# Side-chain replacements in a minibinder against a bacterial putative oxidoreductase

The target is a putative oxidoreductase from bacteria.

Target sequence: MIAAWLPAATLKNKRVLNCFSYTGGFAVSALMGGCSQVVSVDTSQEALDIARQNVELNKLDLSKAEFVRDDVFKLLRTYRDRGEKFDVIVMDPPKFVENKSQLMGACRGYKRYQHAGDSVAE

Starting binder sequence: QIEYPNGATVELVEGIDSDGSYYVIANVRLKDDGKTLLVVIRMSKGRMPREDIEELAELAVDLVFDPSPELKRELKEVLVEAFLRAQDEVNELN

This is the structural model for those sequences.
């Protein structure tokens, strides 16, 4: 489980940027960990709508969640130029993208995961 | 844990998720300001162009830290290597 490798204490009172957020699995984990804010960025409004629903279904504090539909590179450049700062950044670039035209090498290949086993590579 | 001459420490943890995705967690900490950059890189298959990887790494460093130009270059290199390793491990480079 990807959430298990990121202990809740690591996220407590942290401002989290969740790039390529898809349907919000990490946003839920960050809120459960007590983050002060999680900003989820994805190009798909459908994915962000599901992410918001997942936060609501888990009865988590929506006032601490922000959902931004944008290109990740564009938004991050904007944040940098404005001097925005975060404590934790998660990057989970997609493997495949459902688009008929050429894409900048970004692929949405993210798959649902389950407990990954408990051994840790050194 | 790796400690660089400029006071940065980097911890890398890697593995394979239950869906076959390769992941790398880079926990970068600057000694002087107490801030931590945590980058989670997950790749199932496919490749991101190197210039995109480089830009993401640079942006991540800028959004968490205010490093000197030299420290920024070093942290960027660590993150780029983590991204590239994640891609290579997932694709197995056959």
């Amino acid at each position: 489980m990807i959430a298990a490798w990121l202990p809740a204490a690591t996220l407590k009172n942290k401002r989290v940027l969740n790039c390529f957020s898809y349907t919000g699995g990490f946003a839920v984990s960050a809120l459960m960990g007590g983050c002060s804010q999680v900003v989820s960025v994805d190009t798909s409004q459908e994915a962000l709508d599901i992410a918001r629903q997942n936060v609501e279904l888990n009865k988590l504090d929506l006032s601490k969640a922000e959902f931004v539909r944008d290109d990740v590179f564009k938004l991050l450049r904007t944040y940098r130029d404005r001097g925005e700062k975060f404590d934790v950044i998660v990057m989970d670039p997609p493997k495949f993208v459902e688009n008929k035209s050429q894409l900048m090498g970004a692929c949405r290949g993210y798959k649902r995961y389950q407990h990954a086993g408990d051994s840790v590579a050194e | 844990q790796i400690e660089y001459p400029n006071g940065a420490t980097v911890e890398l943890v890697e593995g394979i998720d239950s869906d076959g995705s390769y992941y790398v967690i880079a926990n970068v900490r600057l000694k002087d300001d107490g801030k931590t950059l945590l980058v989670v890189i997950r790749m199932s298959k496919g490749r991101m162009p190197r210039e995109d990887i480089e830009e993401l790494a640079e942006l991540a460093v800028d959004l968490v830290f205010d490093p000197s130009p030299e420290l920024k270059r070093e942290l960027k290199e660590v993150l780029v290597e983590a991204f590239l390793r994640a891609q290579d491990e997932v694709n197995e480079l056959n």

All structures are predicted, and each outcome comes from comparing computed interface scores, not from measurement.

## Helix 1 and strand 4

The first trial applies M48R/L63K to the starting design, the initial template. Binder loop residue M48 touches target P93, while L63 in helix 1 lies against target L76, Y79, R80 and I89 and forms a backbone hydrogen bond with F86. The variant is far inferior by the score. No reliable bound arrangement is predicted. Placing a charge in the largely nonpolar site of L63 is a likely cause, although M48R may contribute.

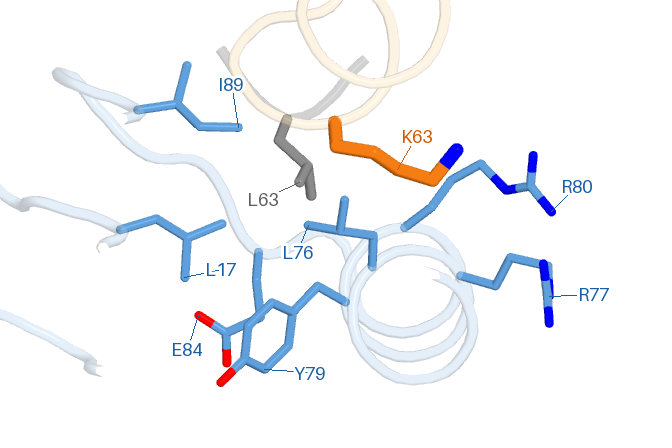
L63K, with the old side chain in gray, the new in orange, and target residues including L76, Y79, R80 and I89 in blue. Dashes in these pictures mark polar contacts in a single prediction; only those that persist from model to model count as bonds in the text.

S18Y/L38W changes a loop serine with no consistent target contact and a strand 4 leucine that touches target L6 and V88. The modelled interaction is essentially unchanged. Binder Y18 reaches target M1, and W38 adds target T10 while keeping its backbone bond to I89. The binder shifts, however, and its S44 leaves target K95, perhaps offsetting these gains.

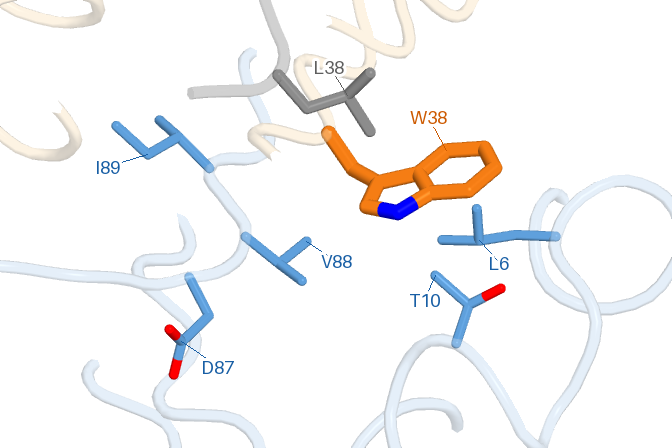
L38W beside target L6, T10, V88 and I89.

F65L alters the loop after helix 1, where the binder backbone hydrogen-bonds to target K85. By the score, the variant is level with the template, which is retained. The bond persists, as expected of a backbone contact. Elsewhere, binder R42 gains a backbone bond to target M91, and binder L37 loses target I89.

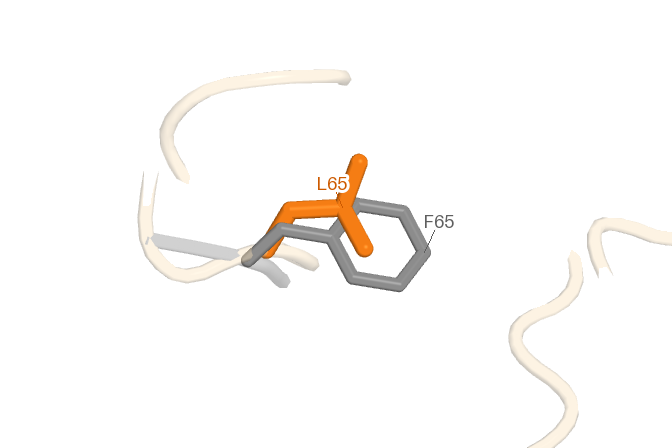
F65L, with no target residue near enough to be drawn.

V39Y/F65L combines that replacement with one in strand 4, where binder V39 touches target M91. The modelled interaction gets stronger, and this variant becomes the template. Y39 covers both target I89 and M91, and backbone bonds form from binder L38 to target D87 and from binder R42 to target M91. Since F65L alone is neutral, the tyrosine probably supplies the gain here, perhaps through its broader packing surface.

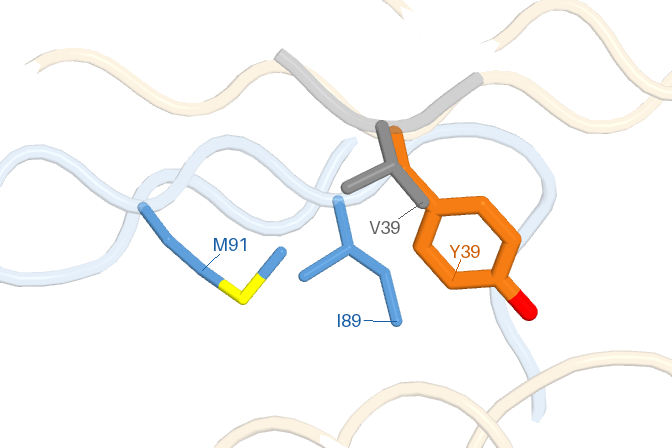
V39Y next to target I89 and M91.

Y39I/A60L replaces that tyrosine together with A60 of helix 1, which also touches target M91. The result is a much weaker modelled interaction. L60 reaches target I89 and M91, but I39 only grazes I89, and binder S44 and D52 lose target K95 and F73, respectively. The larger residue at position 60 may crowd the interface, though its effect cannot be separated from removal of the ring.

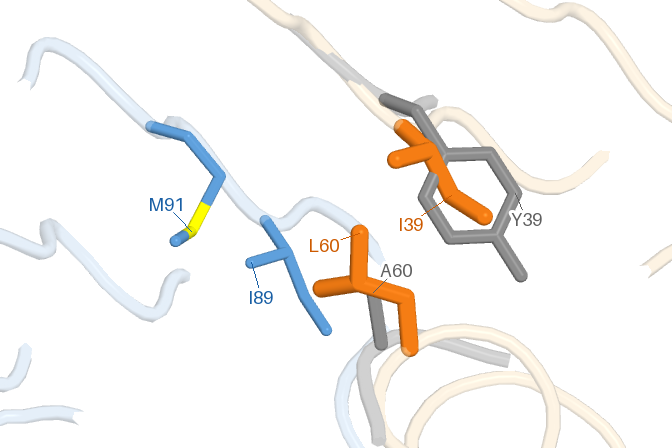
Y39I/A60L around target I89 and M91.

In L37N/K45F, both original residues are peripheral: L37 on strand 4 brushes target F86 and D87, and loop residue K45 brushes target K95. This pair is inferior by the score. Neither new side chain makes substantial contact. The binder repositions, bringing its P49 onto target F96 but pulling Y39 off target I89 and M91, which may account for the decline.

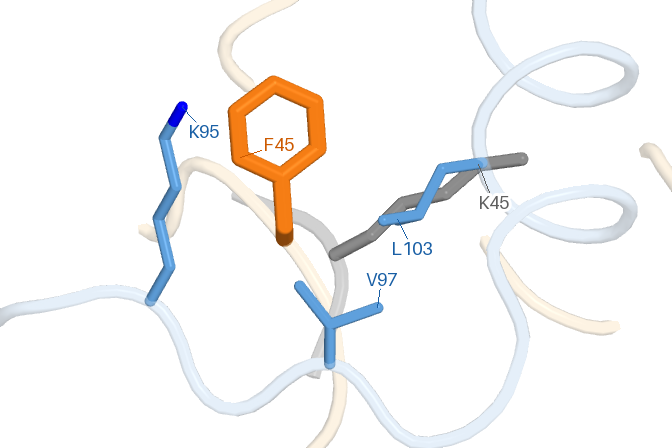
K45F near target K95, V97 and L103, with the old binder superimposed on the new pose.

L38V/L63F shortens the strand leucine that meets target L6 and V88 and enlarges the helix leucine that meets target L76, Y79 and R80. The modelled interaction weakens. V38 exchanges target L6 for T10. F63 reaches target E84 and I89 but gives up R80 and the backbone bond to F86, suggesting that the ring displaces the end of the helix. Either replacement could be responsible.

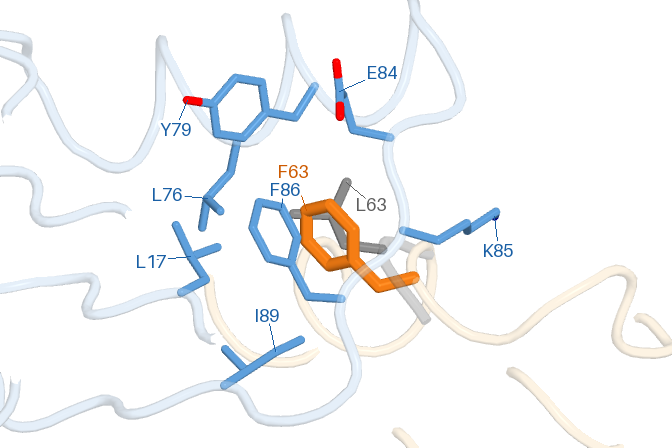
L63F among target L76, Y79, E84, F86 and I89.

## The loops and the face of helix 1

S18D/D62R pairs the noncontacting loop serine with helix residue D62, which rests on target R80 and bonds through its backbone to target K85. By the score, the variant is far inferior. D18 makes no consistent contact and R62 keeps both partners, so the contacts alone do not explain this. The binder does shift, and repulsion between R62 and the two basic target residues is plausible.

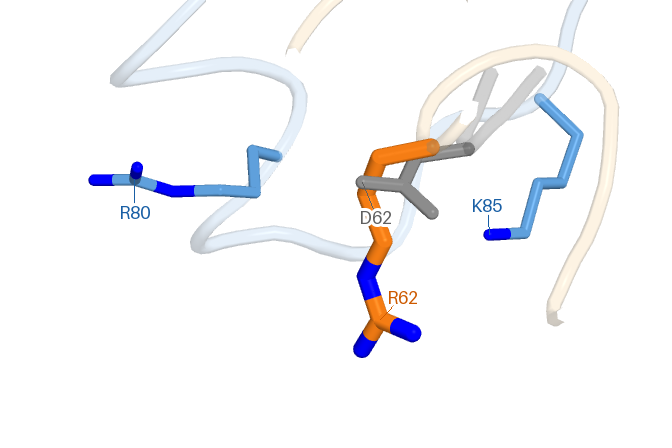
D62R alongside target R80 and K85.

D32S changes a binder loop residue that has no stable contact with the target. The variant is superior by the score and is carried forward as the template. S32 makes no stable contact either, so the interface offers no direct explanation. An effect on loop shape or overall charge is possible.

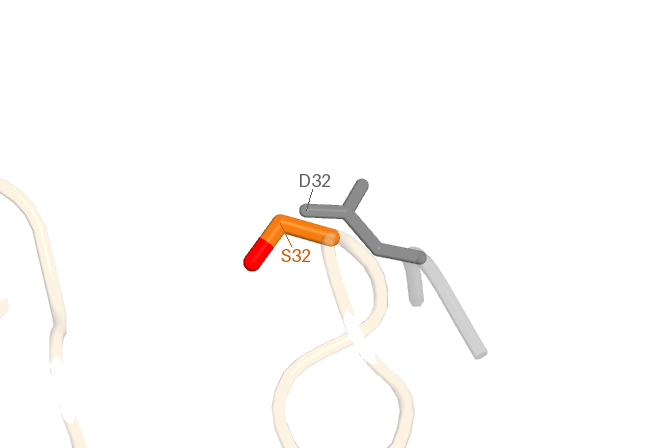
D32S, with the old binder overlaid on the new pose and no target residue close enough to show.

G46W/L63W introduces tryptophan at a loop glycine that skims target F96 and at the leucine seated on target L76, Y79 and R80. The modelled interaction becomes much weaker, and the binder cannot be placed with confidence. Excess bulk at position 63 is a reasonable suspect, as is the loss of glycine's flexibility.

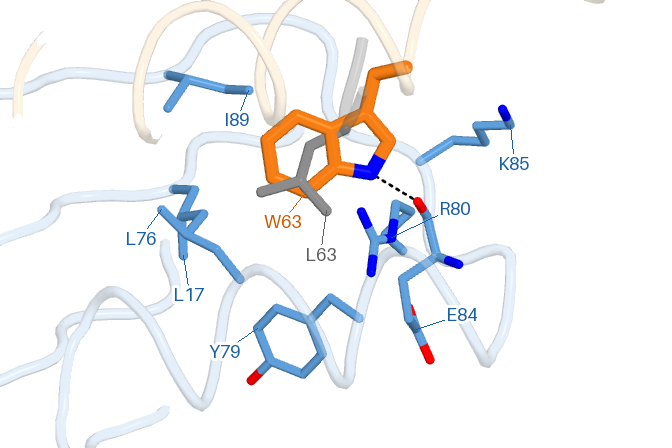
L63W amid target L76, Y79, R80 and I89.

L56F/L59V alters the face of helix 1, where L56 contacts target F20, F73 and M91, and L59 contacts target L76, R77 and R80. The score marks this variant as inferior. V59 keeps the same partners, whereas F56 trades target F20 for L76 and I89, and binder Y39 loses target M91. Redistributing bulk along the helix may disturb the packing of strand 4.

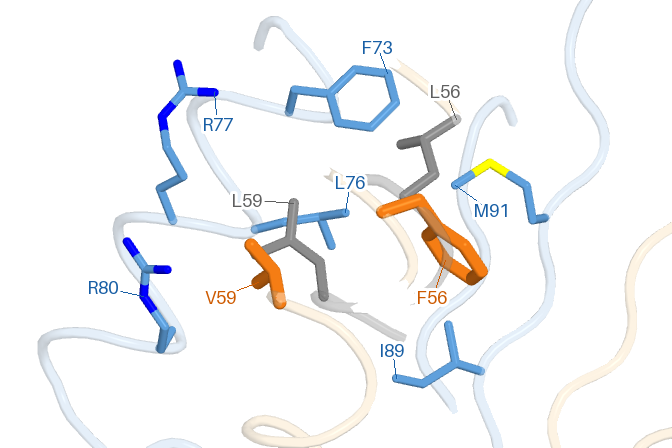
L56F/L59V against target F73, L76, R77, R80 and M91, with the old binder aligned to the new pose.

## The sheet and its neighbouring helices

D17I/T36Y involves two binder strands. D17 on strand 2 touches target M1 and W5 and hydrogen-bonds to the M1 backbone, while T36 on strand 4 scarcely reaches target D87. A weaker modelled interaction results. Y36 gains a hydrogen bond to target K14, but I17 retains only W5, and the shifted binder loses the backbone bond from its L65 to target K85. These losses may outweigh the new bond.

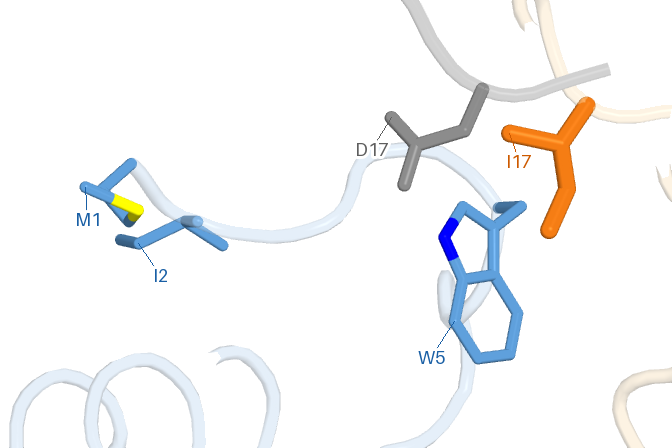
D17I near target M1, I2 and W5.

D17T/L38Q replaces the same aspartate along with L38, which in this template touches target L6, T10 and V88. The modelled interaction holds about steady, and the template stays. T17 also loses target M1, so that contact appears dispensable. Q38 keeps its backbone pairing and hydrogen-bonds to target T10, while binder T36 bonds to target K14, possibly compensating for reduced nonpolar packing.

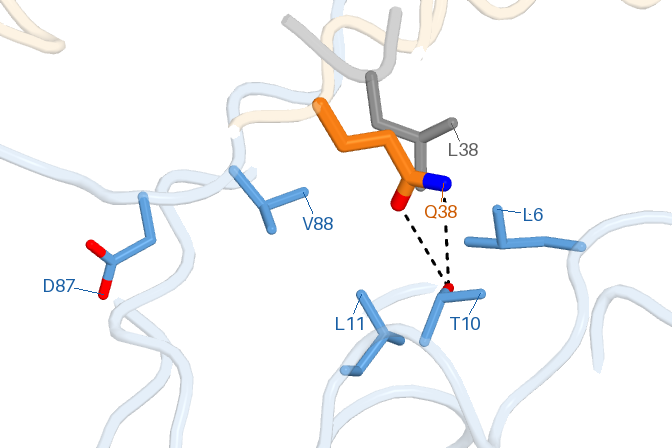
L38Q with target L6, T10, D87 and V88.

L38F/F83H changes that leucine and F83 of helix 2, which lies against target M91. This combination proves inferior by the score. F38 keeps the leucine's packing partners but loses the backbone bond to target D87, H83 has no consistent contact, and the binder moves. Both the shortened strand pairing and the reduced nonpolar cover on target M91 could matter.

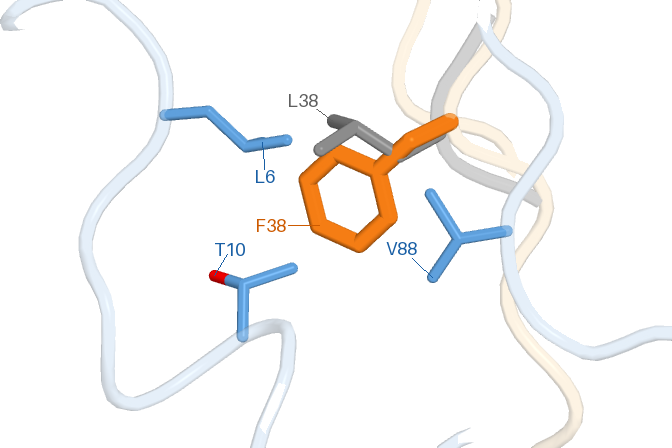
L38F facing target L6, T10 and V88, with the old binder superimposed on the new pose.

Y23M/I25Y acts on strand 3, where Y23 contacts target W5 and I25 contacts target L6. The modelled interaction weakens sharply. Y25 touches both target residues and bonds to the backbone of target I2, but M23 hardly meets W5, and binder L37 and V64 lose contacts farther away. Moving the aromatic ring along the strand may unsettle the fit of the sheet.

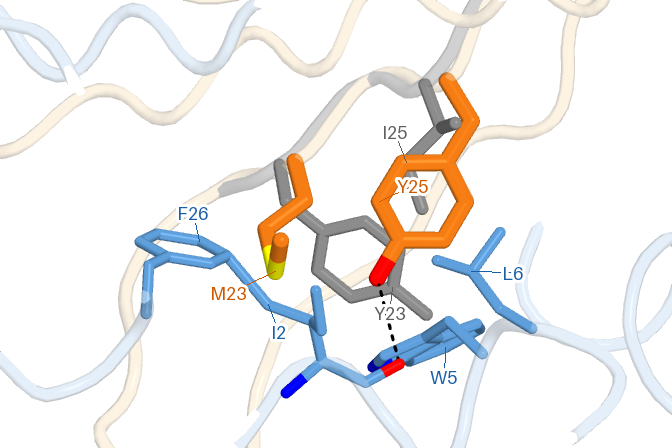
Y23M/I25Y beside target I2, W5 and L6, with the old binder overlaid on the new pose.

Y39V/V64G reduces two side chains: Y39 on strand 4, which covers target I89 and M91, and V64 at the end of helix 1, which touches target F86, D87 and I89. The variant is superior by the score and becomes the template. Both new residues make only light contact, while binder K35 gains a salt bridge to target D87 and binder S44 leaves target K95. Because tyrosine is favored over valine when V64 is present, the gain probably involves glycine, alone or in concert with V39. It may ease the turn out of the helix.

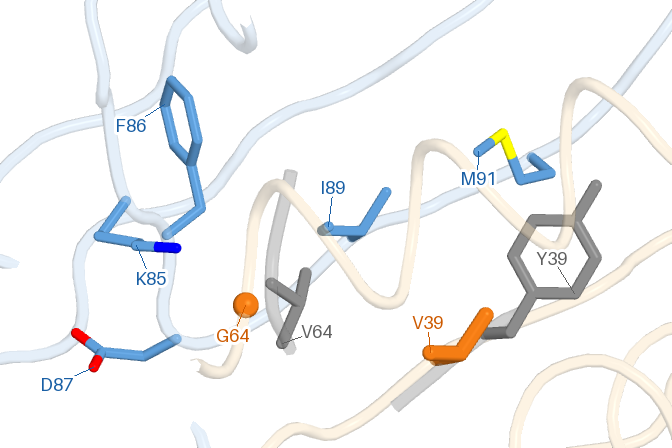
Y39V/V64G near target K85, F86, D87, I89 and M91.

## What the predictions favor across the interface

The best design carries D32S/V64G/F65L, with position 39 back at valine, and is far superior to the start by the score.

Final binder sequence: QIEYPNGATVELVEGIDSDGSYYVIANVRLKSDGKTLLVVIRMSKGRMPREDIEELAELAVDLGLDPSPELKRELKEVLVEAFLRAQDEVNELN

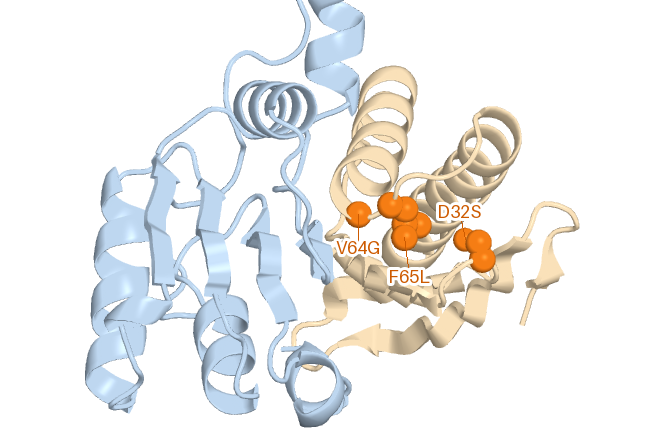
The final complex, with the target in pale blue, the binder in pale orange and the side chains that differ from the start as orange spheres.

The predictions favor a binder strand whose backbone, at positions 38, 40 and 42, pairs with target D87, I89 and M91. Beside it, binder leucines 56, 59 and 63 cover the surface around target F73, L76 and Y79, while the aromatic binder residues Y23 and F83 meet target W5 and M91, respectively. Complementary charges line the edge: binder K35 and R42 pair with target D87 and D92, and the acidic E55, D62 and D66 face target R77, R80 and K85.

Binder position 38 accepts tryptophan or glutamine in the combinations tried, and position 65 accepts leucine or phenylalanine. Serine is favored over aspartate at 32, and glycine at 64 together with valine at 39. The predictions argue against charge or aromatic bulk at 63, a positive charge at 62, larger residues at 56 and 60, and replacing Y23 or F83, although each of these cautions rests on paired replacements. Added side-chain contacts generally bring no predicted benefit when backbone pairing or existing packing is lost in exchange.